The target is cytochrome b-c1 complex subunit 7.

Target sequence: MQLREAAHRSLLSAALRRREMLASLWNRASTAYRAKVGRELSNHGLLYEDCLIETEEVKLALKRLPPDVLNAREQRLKRAMVLSSQIKTLPPEVAEKLDPFESYLGPYLEQVKKEKEELLLTK

Starting nanobody, numbered sequentially along the chain: QVQLVESGGGLVQAGGSLRLSCAASGSISSAIAMGWYRQAPGKQRELVAAIKSNGYILYADSVKGRFTLSRDNAKNTVYLQMNSLKPEDTAVYYCNVLGLGNYWGQGTQVTVSS

All structures and binding effects here are model predictions, and experiments might show something different.

In the binder, A33 in CDR1 and K52 in CDR2 both rest against target M81. What would you expect A to I at position 33, together with K to A at position 52, to do to binding?

Result: Probably strengthen it greatly, and this variant becomes the current lead. I33 reaches target A80 as well as M81, while A52 only grazes M81. Binder Y37 and N54 gain hydrogen bonds to target S84 and E74 respectively, and binder L47 meets target S85, though binder L98 loses target A80 and S84. A greasier side chain and the removal of a long charged one may both suit this nonpolar patch, but their shares cannot be separated.

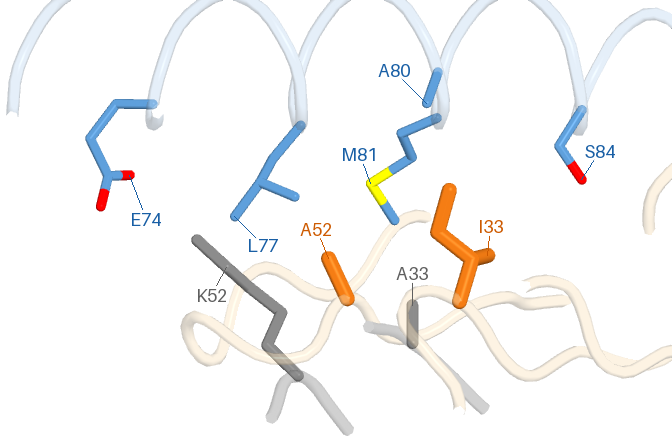
A to I at 33 and K to A at 52 near target A80 and M81, with old side chains gray, new ones orange and target residues blue. Here and below, any dashes link polar atoms that lie close in one sampled model; some don't hold up in repeat predictions, and the text doesn't count them.

Binder N54 in CDR2 hydrogen-bonds to target E74 and touches L77, while binder N102 in CDR3 brushes target E40 and H44. Does binding survive N to S at position 54 and N to A at position 102 intact?

Result: No, it is predicted to weaken sharply. S54 makes only glancing contacts, A102 has no stable partner, and binder W104 loses target I87. The missing hydrogen bond may matter, but either change could be responsible.

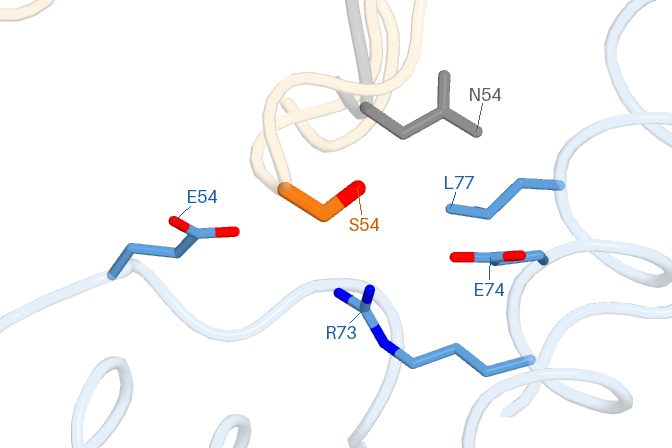
N to S at 54, with target E54, R73, E74 and L77.

Binder L100 in CDR3 sits among target V37, L41, Y48 and C51. What happens to binding if we go with L to G at position 100?

Result: Predicted binding gets much weaker. Glycine keeps only a faint contact with target V37, and binder W104 again loses target I87. Removing the side chain probably leaves a hydrophobic pocket empty.

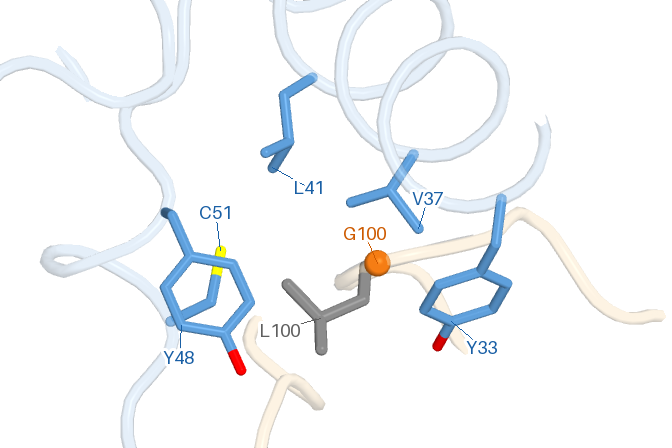
L to G at 100, with target V37, L41, Y48 and C51.

Next door, binder G99 lightly touches target L41, L46 and C51. Does G to H at position 99 compromise binding?

Result: Yes, modelled binding is compromised. H99 leans on target C51 and binder S30 gains contact with target I53, but binder Y37 loses its hydrogen bond to target S84. The ring may nudge the binder out of position, or the loop may need glycine's flexibility.

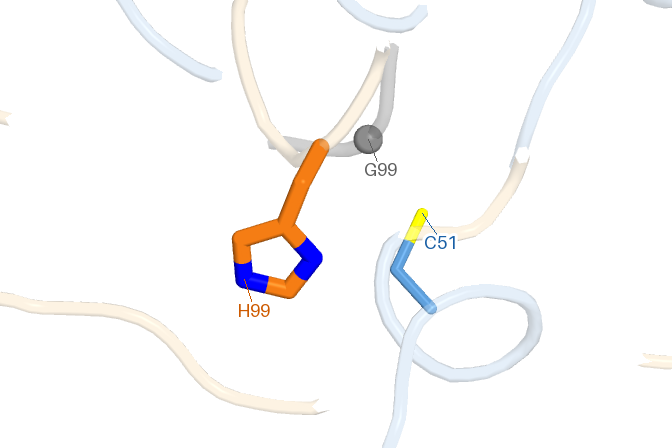
G to H at 99, beside target C51.

Binder A52 grazes target M81, and binder L100 occupies the pocket by target Y48. Is A to F at position 52, with L to S at position 100, favourable or unfavourable?

Result: Strongly unfavourable in the prediction, which gives no reliable bound arrangement. A small polar serine probably fills the pocket poorly, as glycine did, and phenylalanine may add crowding, though neither change is isolated.

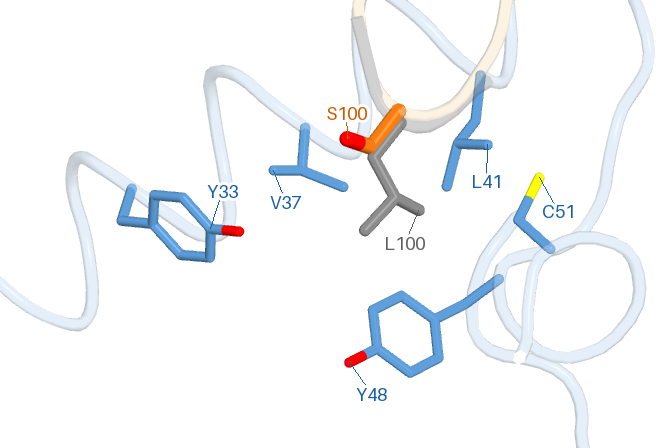
L to S at 100, laid onto the current lead's pose, with target V37, L41, Y48 and C51.

Binder Y56 in CDR2 lies against target M81. What would you expect from Y to F at position 56?

Result: Probably nothing, as computed binding is about the same and the current lead stays. F56 keeps the contact with target M81, and binder I32 picks up target D50. The ring appears sufficient without its hydroxyl.

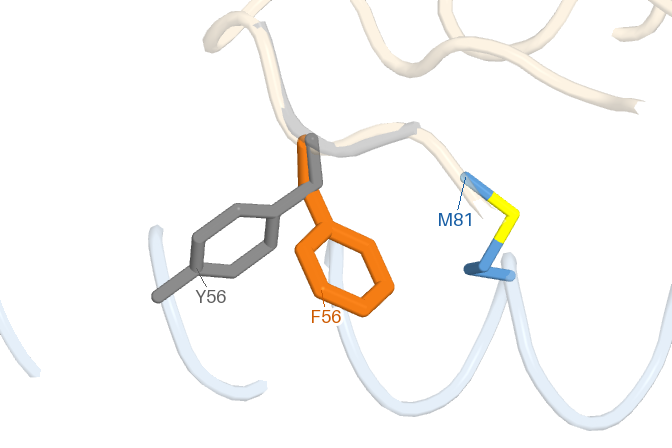
Y to F at 56, beside target M81.

Binder I32 in CDR1 contacts target L46, C51 and L77. Does binding come through I to L at position 32 intact?

Result: Yes, it is predicted to be essentially intact, though the change is not carried forward. L32 keeps target L46 and C51 and gives up L77. This spot seems to accept either shape of a similarly sized hydrophobic side chain.

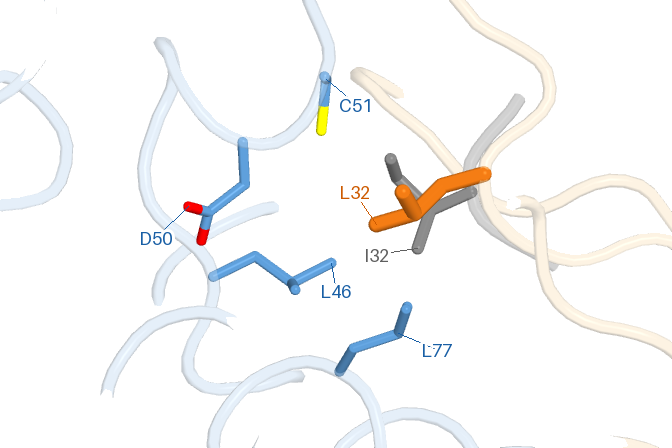
I to L at 32, with target L46, D50, C51 and L77.

In CDR3, binder L98 rests on target H44, and binder L100 on target V37, L41, Y48 and C51. What happens if we go with L to G at position 98 and L to W at position 100?

Result: Expected binding gets much weaker, and the binder has no dependable placement. Glycine removes a side chain and may loosen the loop while tryptophan adds bulk, so this pair alone cannot tell us which change does the damage.

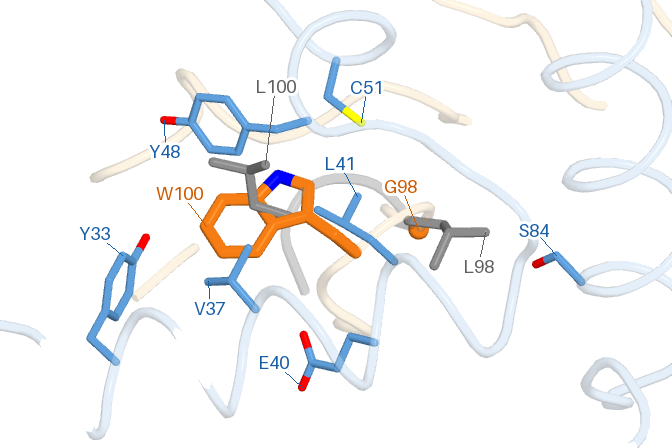
L to G at 98 and L to W at 100, with target V37, E40, L41, Y48 and C51.

Binder I33 covers target A80 and M81, while binder L100 sits in its pocket. Does I to M at position 33, with L to G at position 100, compromise binding?

Result: Yes, severely, according to a prediction that cannot place the binder with confidence. Glycine at 100 was already very costly alone, so we learn little about methionine at 33.

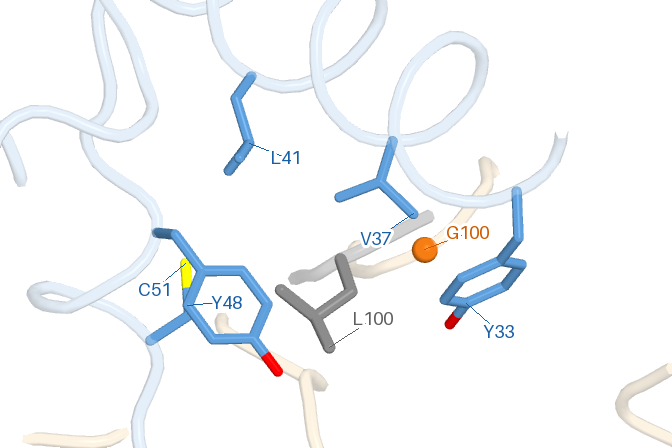
L to G at 100, with target Y33, V37, L41, Y48 and C51.

Return to binder L98 and its contact with target H44. Is L to T at position 98 favourable or unfavourable?

Result: Unfavourable for predicted binding. T98 still touches target H44, binder S30 gains a hydrogen bond to the backbone of target C51, and binder I33 reaches target S84. These contacts do not explain the loss, though leucine's larger nonpolar surface may count.

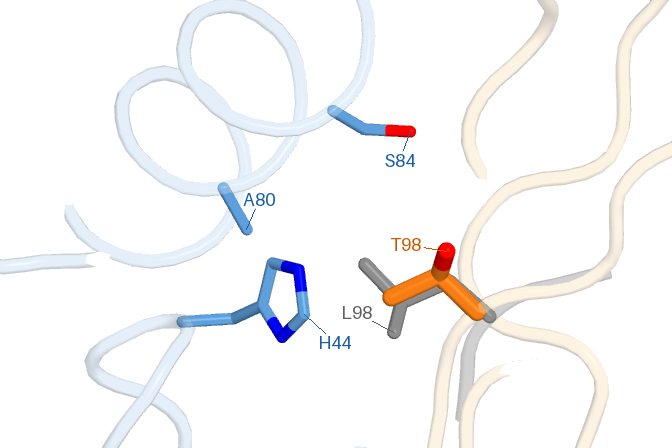
L to T at 98, with target H44, A80 and S84.

In CDR1, binder S29 skims target I53, and binder S30 skims target C51 and I53. What would you expect S to K at position 29 and S to H at position 30 to do?

Result: Probably nothing, with modelled binding roughly unchanged and the current lead retained. Both new side chains settle against target I53, so extra contact there does not necessarily help.

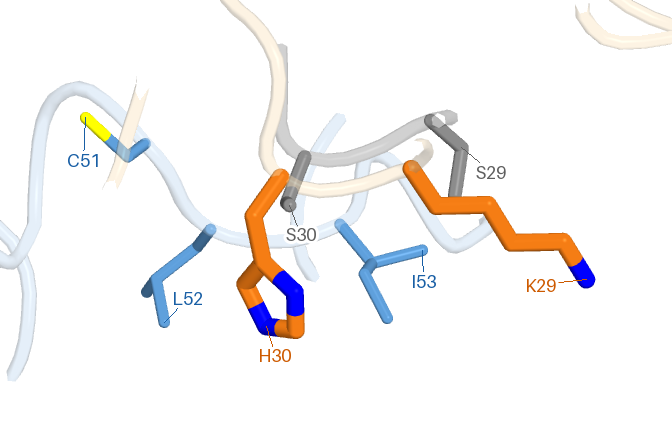
S to K at 29 and S to H at 30, with target C51, L52 and I53.

Consider binder L100 again, among target V37, L41, Y48 and C51. Does binding survive L to W at position 100 on its own?

Result: Yes, and it is predicted to improve, making this variant the current lead. W100 keeps all of those contacts and adds a hydrogen bond to the backbone of target Y48. The indole probably fills the pocket more fully while offering an NH that leucine lacks. The earlier loss with tryptophan now points to glycine at 98, alone or in that combination.

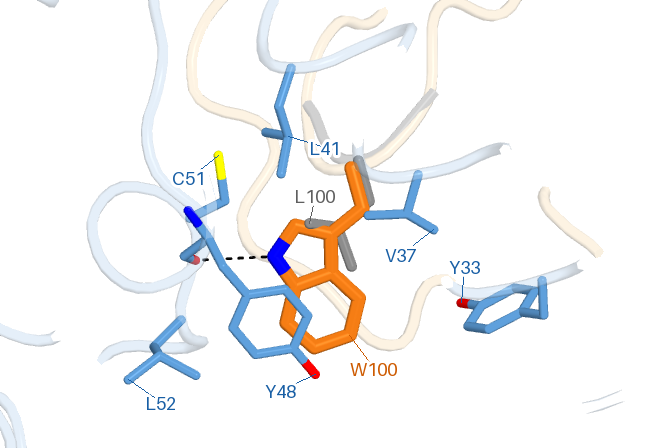
L to W at 100, with target V37, L41, Y48 and C51.

Binder A52 still makes only light contact with target M81. What happens if we go with A to I at position 52?

Result: Computed binding gets weaker. I52 engages target L77 and M81, but other contacts give way: binder Y56 leaves target M81, binder L98 leaves target L46, and binder S30 loses its backbone hydrogen bond with target C51. Bulk here probably displaces the binder, which would also fit the variants carrying lysine or phenylalanine.

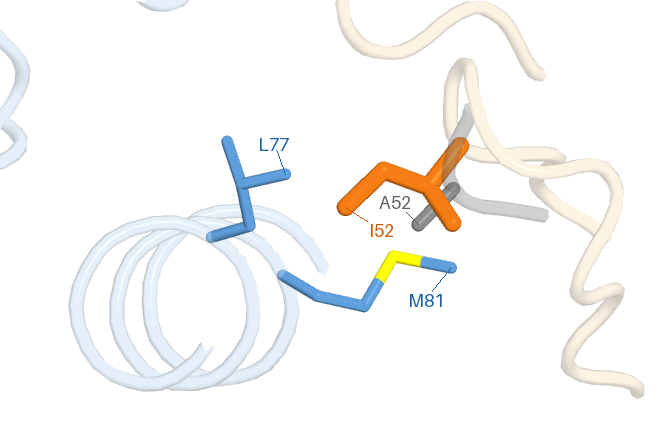
A to I at 52, with target L77 and M81.

Binder S30 shares a backbone-to-backbone hydrogen bond with target C51, and binder W100 fills the pocket and bonds to target Y48. Does S to V at position 30, with W to V at position 100, compromise binding?

Result: Yes, predicted binding is heavily compromised. V30 touches target C51 and L52, V100 reaches only target V37 and Y48, and both hydrogen bonds are gone. An underfilled pocket is a likely cause, although the change at 30 may contribute.

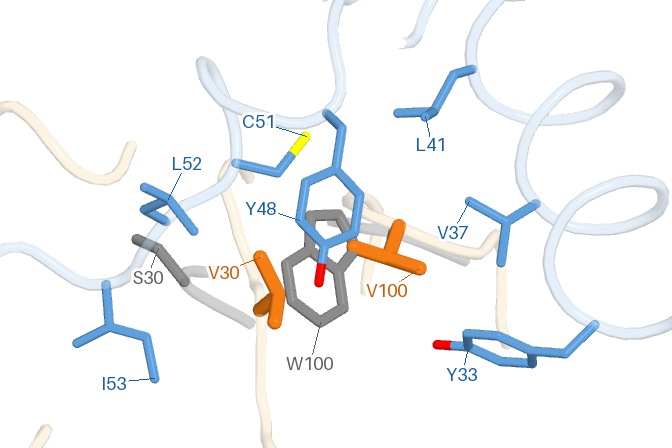
S to V at 30 and W to V at 100, with target V37, Y48, C51 and L52.

In CDR1, binder S27 brushes target I53, and binder I28 brushes target Y33 and I53. Is S to D at position 27, with I to L at position 28, favourable or unfavourable?

Result: Unfavourable in the model. D27 has no lasting contact, and L28 just grazes target I53. Such marginal contacts leave the decline unexplained.

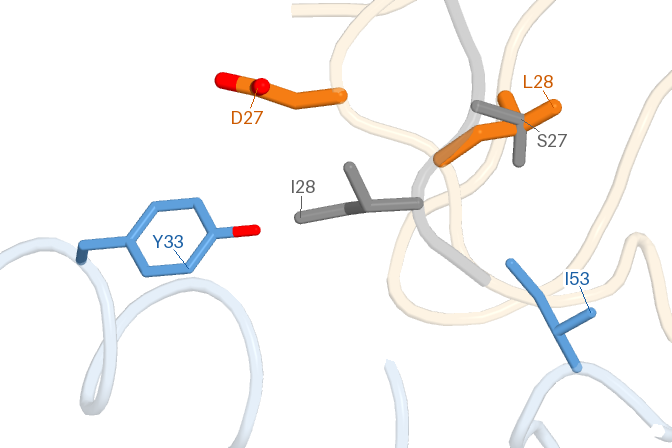
S to D at 27 and I to L at 28, with target Y33 and I53.

Binder S30 holds its backbone bond to target C51, while binder S53 in CDR2 hardly reaches target L77. What would you expect from S to E at position 30 and S to R at position 53?

Result: Probably stronger binding, and this variant becomes the current lead. E30 keeps the backbone bond and adds contact with target I53. R53 forms a salt bridge with target E54 and a hydrogen bond to the backbone of target D50, despite lying near the like charge of target R73. Binder I33 gains target S84 and binder A52 closes on target M81, while binder I32 loses target L77. The new polar pairings plausibly help, but neither change is tested alone.

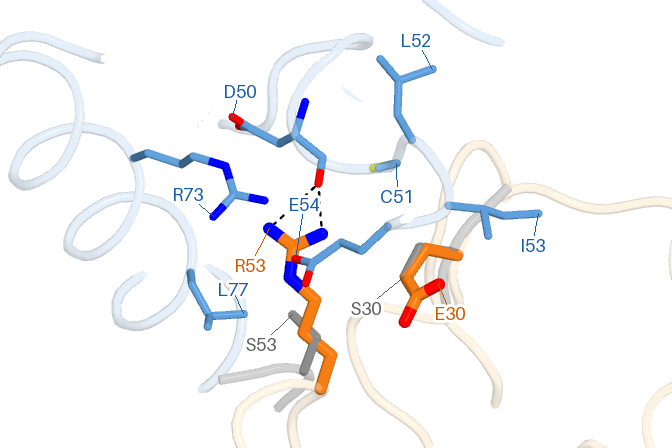
S to E at 30 and S to R at 53, with target D50, C51, I53, E54 and R73.

This variant is the best overall, with a confidently modelled interface and far better predicted binding than the start. It carries E30, I33, A52, R53 and W100.

Final sequence: QVQLVESGGGLVQAGGSLRLSCAASGSISEAIIMGWYRQAPGKQRELVAAIARNGYILYADSVKGRFTLSRDNAKNTVYLQMNSLKPEDTAVYYCNVLGWGNYWGQGTQVTVSS

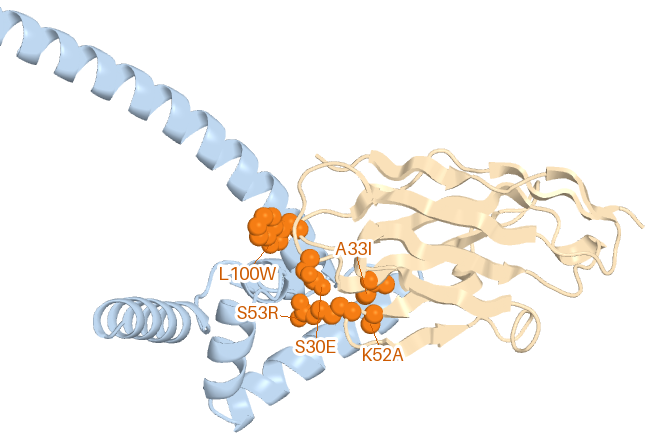
The final complex, with the target pale blue, the binder pale orange and side chains that differ from the start as orange spheres.

So what does this target want? The clearest preference in the predictions is for a large hydrophobic side chain at binder position 100, among target V37, L41, Y48 and C51. Tryptophan does best of those tried, and every variant with a small residue there fares much worse. Beside it, the predictions favor keeping binder G99 over histidine and binder L98 over threonine or glycine.

Around target A80 and M81, they favor binder I33 paired with a small A52, and accept either tyrosine or phenylalanine at 56. Isoleucine or leucine serves at binder position 32, by target C51. They also favor binder E30 with R53, which preserves the backbone bond to target C51 and pairs with target E54. The changes to avoid are emptying the pocket, adding bulk at binder position 52, shortening binder N54 and N102 together, and combining D27 with L28 in CDR1.